# Nanobody mutations against a Nitrososphaerota blue copper protein

The target is a blue (type 1) copper domain-containing protein from Nitrososphaerota.

Target sequence: MEEAPMEEAPMEEAPMEPETVEVSIPKGTSTPGCEANEKCFIPSTVTTSVGSTVIWTNDDSAAHTVTSGTAVNGPDGVFDSSILMSGKTFEHTFDEAGSYDYFCVVHPWMTGKVIVV

Starting nanobody, numbered sequentially along the chain: QVQLVESGGGLVQAGGSLRLSCAASERLSSIIIMGWFRQAPGKEREFVAAILLSNGSTDYADSVKGRFTISRDNNKNTISLQMNSLKPEDTAVYYCAALAPEDIGSSGGPFDHWGQGTQVTVSS

Predicted complex (target, then binder):
């Protein structure tokens, strides 16, 4: 029985249900190439609800950042992990709906997005 | 090529303080990240502190948070590590390290330029 009546009204979001979403910075991302397939942050686009927390883990050996903004315009000040060494995590709780681009300042080809609804 | 020279190491009693300095051969504005690592005999080199030179953001190993402070002086092309409340466990050779734009995409390690190291010994 797979009529998804319990899983989530398919057209109805889980309103106001905070969740925790994990994002990985995988091995090898300090070398260009991951951006061609949007694999610098996995998943590269997170869609979640207001009040949710996203946790980034640096699974690479190189240092990275999770910095809101874009490489072209620079940091926008909404969140910034600072330097995130291998194995370290950074988390941010999104209290406002919106679209949040982010990138690694050290490796500007590495980009991601959090969409908060 | 960036060259790095550390200074300020020495012998200090537990609870004491030391300030390490690292001079860079180039302007700090041409460097992406600088930081400090340390290595005790028989152990792997470990991260201590780093500063992102574009905006001054810092990070620290959990074992030194609240006791160590990394800072920069753009006019002297130096970074410093103020080490307070020193413990015998802080005994190590301390290395200054840097990542420059030309080093992005190099193999595996977090930084590509390293100083020669300066010994810090904390006696009980």
């Amino acid at each position: 029985m797979e009529e998804a009546p319990m899983e989530e009204a398919p057209m109805e979001e889980a309103p106001m249900e905070p969740e925790t979403v994990e994002v990985s910075i995988p091995k090898g991302t300090s070398t260009p190439g991951c951006e061609a397939n949007e694999k610098c942050f996995i998943p590269s686009t997170v869609t979640t609800s207001v009040g949710s927390t996203v946790i980034w883990t640096n699974d690479d050996s190189a240092a990275h950042t999770v910095t809101s903004g874009t490489a072209v315009n620079g940091p926008d000040g909404v969140f910034d992990s600072s330097i995130l060494m291998s194995g370290k995590t950074f988390e941010h709780t999104f209290d406002e709906a919106g679209s949040y681009d982010y990138f690694c300042v050290v490796h500007p080809w590495m980009t991601g997005k959090v969409i908060v609804v | 090529q960036v060259q790095l020279v550390e200074s300020g190491g020495g012998l200090v009693q537990a609870g004491g303080s030391l300030r390490l300095s690292c001079a860079a051969s180039e302007r700090l504005s041409s460097i992406i990240i600088m930081g400090w690592f340390r290595q005790a005999p028989g152990k792997e080199r470990e991260f201590v502190a780093a500063i992102l030179l574009s905006n001054g953001s810092t990070d620290y190993a959990d074992s030194v948070k609240g006791r160590f402070t990394i800072s920069r002086d753009n006019n002297k092309n130096t970074i410093s590590l103020q080490m307070n409340s020193l413990k015998p466990e802080d005994t190590a050779v301390y290395y200054c390290a840097a990542l420059a734009p030309e080093d992005i995409g190099s193999s595996g390690g977090p930084f590509d330029h390293w100083g020669q190291g300066t010994q810090v010994t904390v006696s009980s």

All structures and binding effects here come from computation, not from measurement.

## I32M

The I32M variant is predicted to bind less strongly than the running best, which for now is the starting nanobody. Ile32, in CDR1, rests against target Val106. Methionine is also hydrophobic, but longer and more flexible, so it may fit less snugly in this design. The variant cannot be placed reliably on the target, which leaves that a guess.

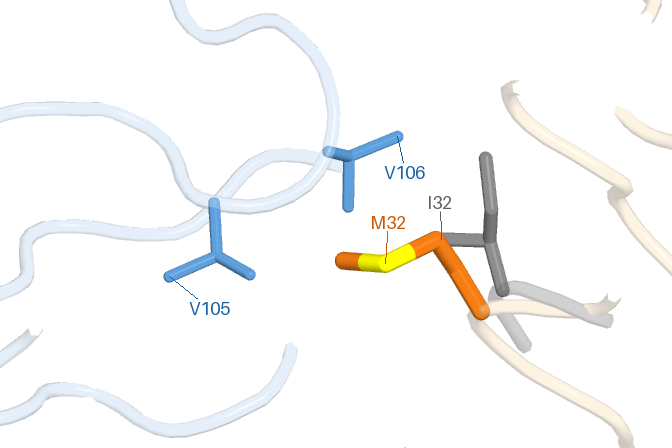
I32M overlaid on the earlier pose near target Val105 and Val106, with the old side chain gray, the new one orange and target residues blue. Throughout, dashed lines are the polar contacts of just the one model drawn; some don't hold up in repeat predictions, and the text doesn't count them.

## S29D, A100S and I104L

Predicted affinity goes down with S29D, A100S and I104L. Binder Ser29 and Ala100 have no stable contact with the target, whereas Ile104 in CDR3 lies against target His107 and Trp109. Leucine branches further from the backbone and might meet those rings less well, but no dependable pose emerges, and any of the mutations could be responsible.

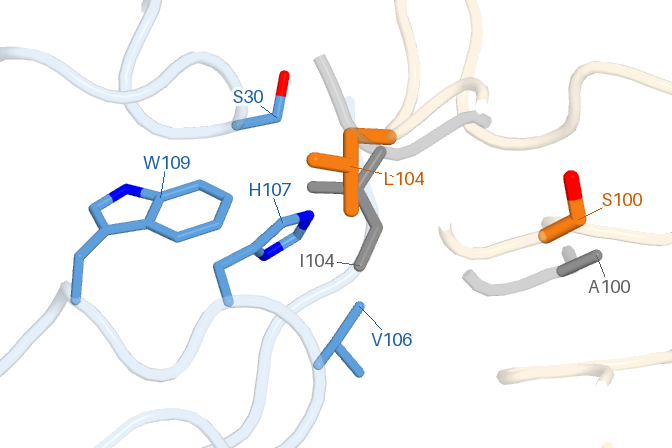
I104L and A100S, with target Ser30, Val106, His107 and Trp109.

## I51V, L52I and G105L

Together, I51V, L52I and G105L are expected to leave the nanobody binding less tightly. In CDR2, Leu52 leans on target Ile83, which Ile51 only grazes. In CDR3, Gly105 forms a backbone-to-backbone hydrogen bond with target Ser30. Reshaping the hydrophobic contact could hurt, as could restricting a flexible glycine, but the variant's placement is too uncertain to tell.

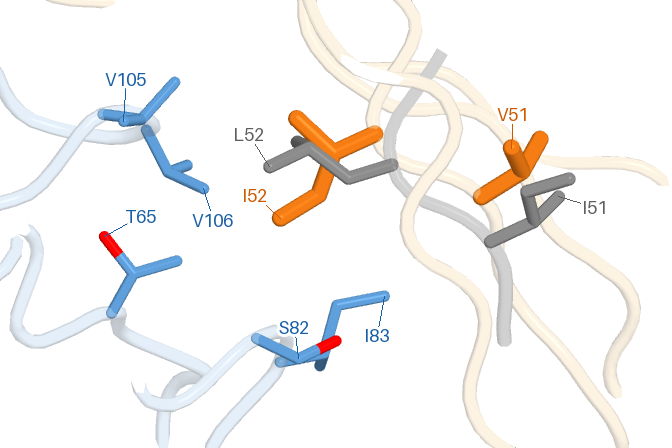
L52I and I51V, with target Thr65, Ser82, Ile83, Val105 and Val106.

## I33V and P110E

The computed effect of I33V and P110E on affinity is detrimental. Ile33 in CDR1 contacts target Val106, and Pro110 in CDR3 contacts target Met85. Valine shortens the first side chain, while glutamate replaces a rigid, nonpolar ring with a flexible, charged chain. Either could cost hydrophobic packing, though there is no trustworthy structure to confirm it.

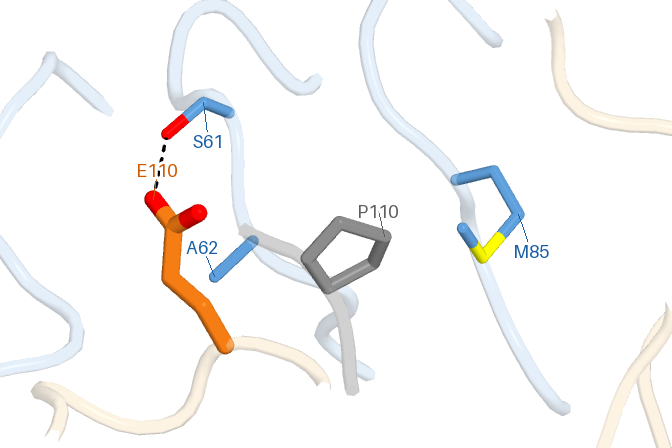
P110E, with target Ser61, Ala62 and Met85.

## P101K, I104V and D112N

With P101K, I104V and D112N, the modelled nanobody appears to bind less tightly. All sit in CDR3, but of the original residues only Ile104 steadily touches the target, at His107 and Trp109. The variant trims that side chain and makes the loop more positive. Its binding mode is unresolved, and these effects cannot be separated.

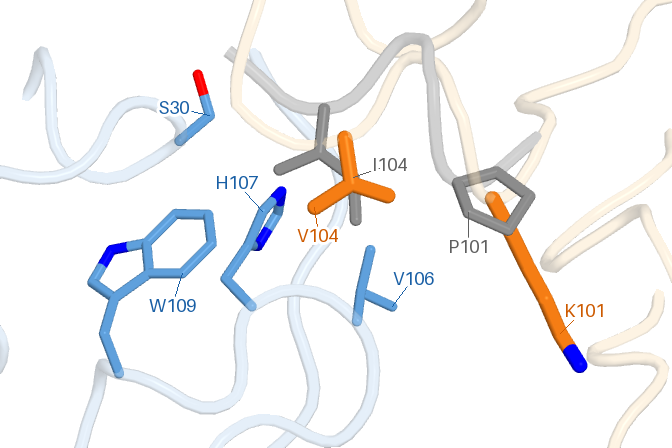
I104V and P101K, with target Ser30, Val106, His107 and Trp109.

## D59V

The D59V variant is computed to bind less strongly than the running best. Asp59 in CDR2 sits against target Ile83 and forms a salt bridge with target Lys88. Valine could in principle suit the isoleucine, but it has no charge to offer the lysine. No convincing pose is found, and losing the salt bridge is a likely reason.

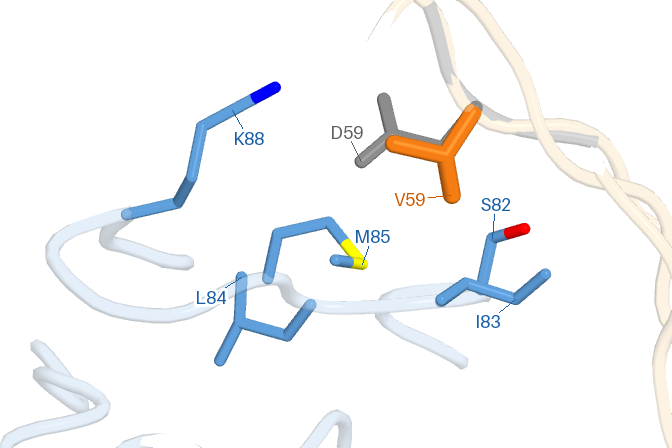
D59V overlaid on the earlier pose, with target Ser82, Ile83, Leu84, Met85 and Lys88.

## G109L and P110R

Predicted affinity falls for the variant carrying G109L and P110R. Binder Gly109 just brushes target Ala62, next to the contact between binder Pro110 and target Met85. Replacing glycine and proline with bulky residues may crowd this spot or reshape CDR3. Where the new side chains end up is unclear.

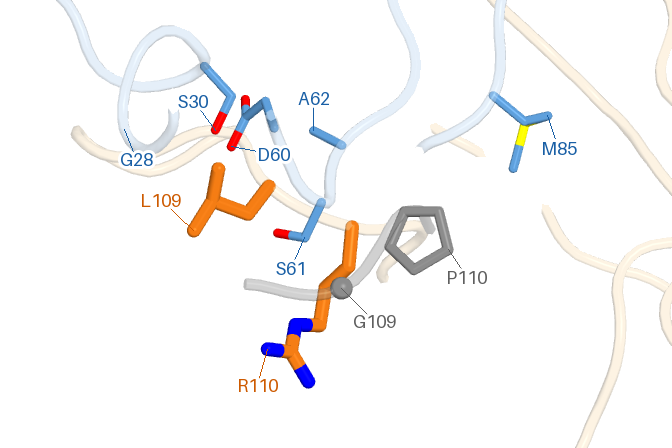
P110R and G109L overlaid on the earlier pose, with target residues including Ser61, Ala62 and Met85.

## L52I, T58M and D59Y

L52I, T58M and D59Y are expected to loosen binding, so the starting nanobody remains the running best. Binder Thr58 hydrogen-bonds to target Ser82 through its backbone, which methionine could also do. Tyrosine, however, cannot keep the salt bridge to target Lys88. That fits the D59V result, although the pose is uncertain and the other mutations may contribute, including L52I beside target Ile83.

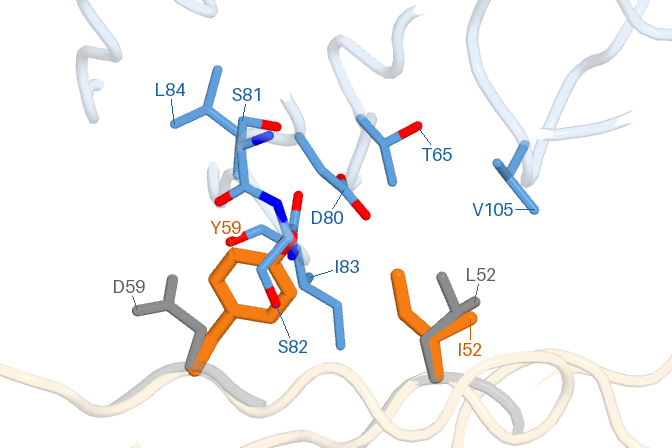
D59Y and L52I overlaid on the earlier pose, with target residues including Asp80, Ser82 and Ile83.

## L53I and I104V

The predicted effect of L53I and I104V on affinity is beneficial, and both carry forward into a new running best. Position 53 in CDR2 has no lasting target contact before or after. Binder Val104 keeps the packing against target Trp109 but gives up target His107. Meanwhile, binder Asp59 gains packing against target Met85 and a hydrogen bond to its backbone.

The smaller valine may let the nanobody settle more closely around CDR2. Still, I104V also appeared in a losing combination, and neither mutation is tested alone, so the credit belongs to the pair.

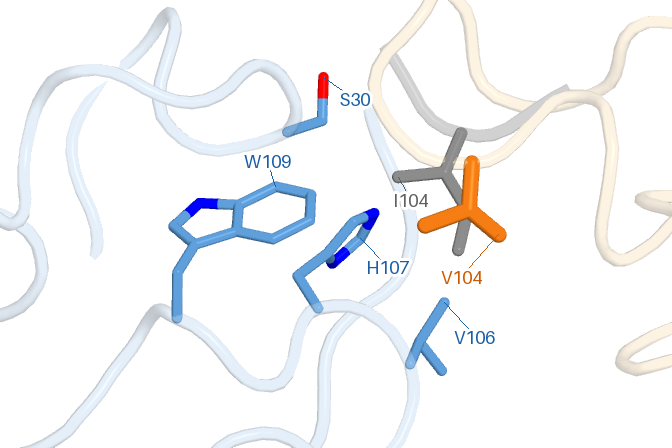
I104V, with target Ser30, Val106, His107 and Trp109.

## I32M on the L53I and I104V background

With I32M, the updated nanobody appears in the prediction to bind less tightly, and the mutation is dropped. Met32 fails to hold the contact that Ile32 makes with target Val106, and the nanobody shifts. Binder Leu99 now meets target Val106, and binder Pro110 meets target Met85.

In exchange, binder Ser57 loses its packing against target Ser82, and Asp59 loses its new contacts with target Met85. Those CDR2 contacts seem to be worth more than their replacements.

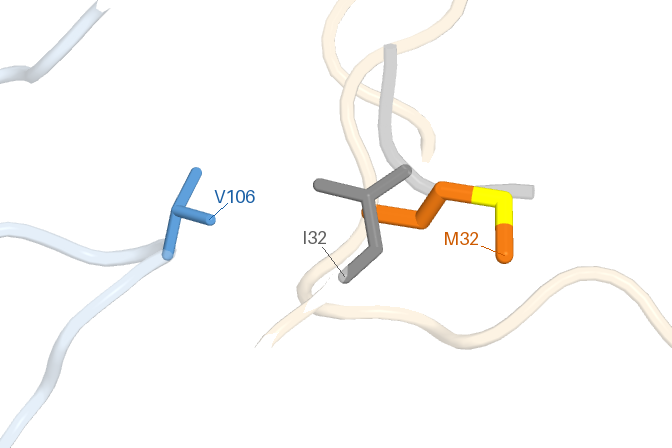
I32M, with target Val106.

## I32M, P110E and D112S

The variant with I32M, P110E and D112S is predicted to bind more strongly than the running best and replaces it. Where binder Pro110 only skims target Ser61 and Ala62, Glu110 packs against both and hydrogen-bonds to the serine. Binder Met32 makes only glancing contact with target Val106, and position 112 has no steady partner either way. Backbone hydrogen bonds also rearrange: binder Gly105 takes over from Ser107 at target Ser30, and binder Gly108 lets go of target Ser61.

Glutamate's reach toward a polar partner is an appealing explanation, and D112S may offset its added charge. But P110E lost when paired with I33V, and I32M lost alone, so the gain can only be assigned to this combination on this background.

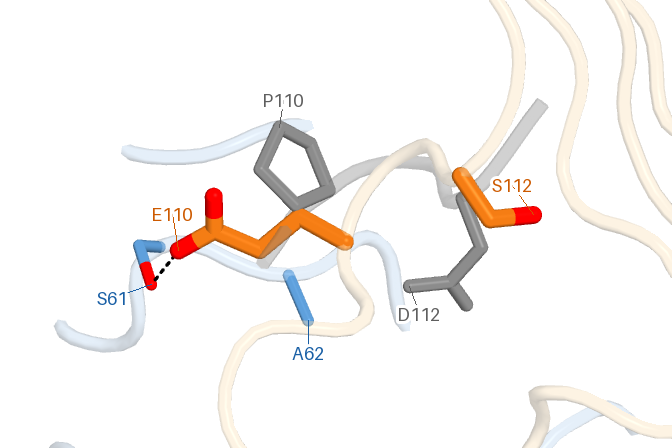
P110E and D112S, with target Ser61 and Ala62.

## I33V

Predicted affinity drops sharply for the I33V variant. In the running best, Ile33 spans target Ile83 and Val106, hydrophobic residues from separate loops. Valine is just one carbon smaller, yet the variant has no well-defined position on the target. Isoleucine's extra reach probably matters for filling this patch, which could also explain the earlier loss with I33V and P110E.

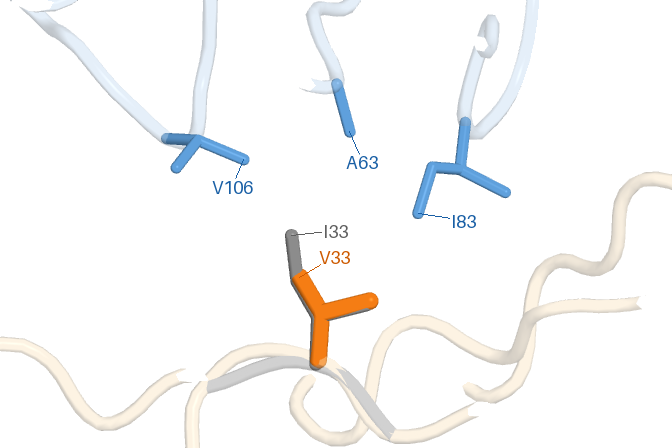
I33V overlaid on the earlier pose, with target Ala63, Ile83 and Val106.

## P101K

P101K is expected to leave the nanobody binding more tightly, and it joins the running best. Neither proline nor lysine at this CDR3 position makes a stable target contact, and the backbone hydrogen bond from binder Gly105 to target Ser30 disappears. The contacts therefore do not explain the gain. Altered loop flexibility or charge might, though the earlier loss with P101K, I104V and D112N suggests that the surrounding sequence matters.

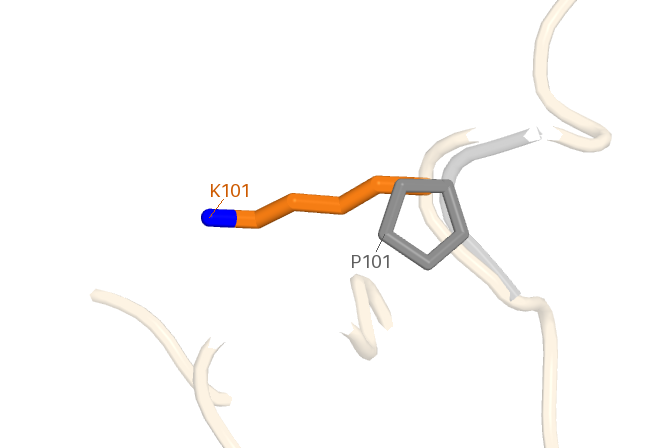
P101K, with no target residue near enough to be drawn.

## M32W and T58L

The computed effect of M32W and T58L on affinity is strongly detrimental. In the running best, Met32 nestles against target Val106, and the backbone of binder Thr58 bonds to target Ser82. Tryptophan may be too large for the first site, while leucine removes a polar, beta-branched side chain from CDR2. Without a reliable pose, neither can be singled out.

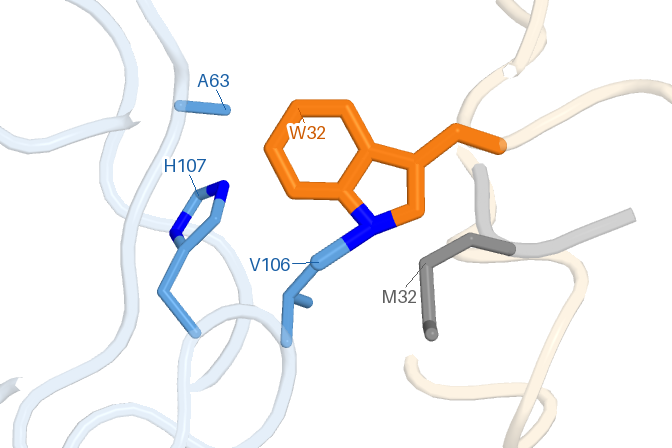
M32W, with target Ala63, Val106 and His107.

## S57Q, T58Q and G105E

With S57Q, T58Q and G105E, the modelled nanobody appears to bind far less tightly. Binder Ser57 hydrogen-bonds to target Ser82; Gln57 still touches that serine but bonds to target Asp80 instead. Binder Gln58 preserves the backbone bond to target Ser82. In CDR3, Glu105 presses against target Pro32 and Trp109, which glycine hardly reached, and Gly108 gains a backbone bond to target Ser30.

Elsewhere, binder Ile33 loses target Ile83, and binder Asp59 loses both its hydrogen bond to the target Met85 backbone and its packing against target Lys88. The larger side chains plausibly make their new contacts at the expense of more valuable ones.

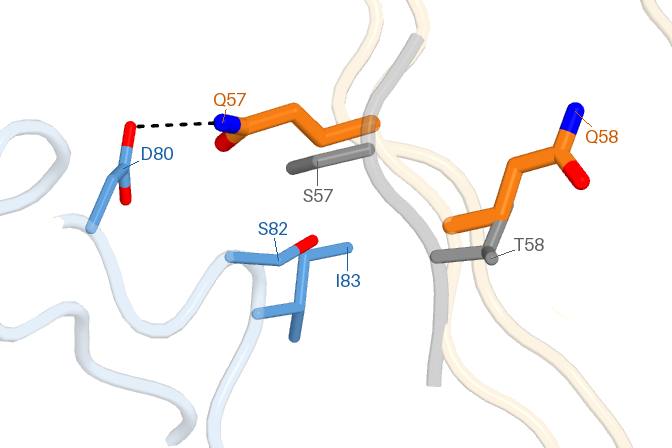
S57Q and T58Q, with target Asp80, Ser82 and Ile83.

## The design with I32M, L53I, P101K, I104V, P110E and D112S

The overall best carries I32M, L53I, P101K, I104V, P110E and D112S. It is predicted to bind far better than the starting nanobody, and its interface is modelled with confidence.

Final sequence: QVQLVESGGGLVQAGGSLRLSCAASERLSSIMIMGWFRQAPGKEREFVAAILISNGSTDYADSVKGRFTISRDNNKNTISLQMNSLKPEDTAVYYCAALAKEDVGSSGGEFSHWGQGTQVTVSS

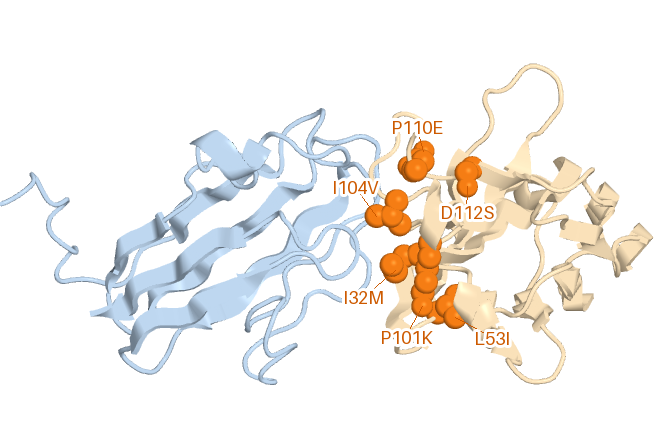
The whole final complex, with the target pale blue, the binder pale orange and side chains that differ from the start as orange spheres.

## What this target wants from a binder

The predictions favor closely fitted hydrophobic side chains against the target's loops. Binder Ile33 covers target Ile83 and Val106, binder Phe47 and Phe111 meet target Met85, and binder Val104 meets target Trp109. Position 32 reaches target Val106 with isoleucine or, in the final background, methionine.

They also favor a polar CDR2, with a small Ser57 and the Thr58 backbone bonding to target Ser82. An acidic Asp59 pairs with target Lys88, assisted by the backbone of binder Tyr60. In CDR3, Glu110 against target Ser61 and Ala62 is favored in combination with other mutations, and Lys101 helps without a steady contact.

The clearest things to avoid, each supported by a single mutation, are shortening binder Ile33 and replacing Asp59 with an uncharged hydrophobic residue. Bulkier residues at binder positions 57, 58, 105 and 109, or tryptophan at 32, also look unfavorable, though they appear only in combinations. Added contacts do not seem to pay off when they disturb those of Ile33 and Asp59.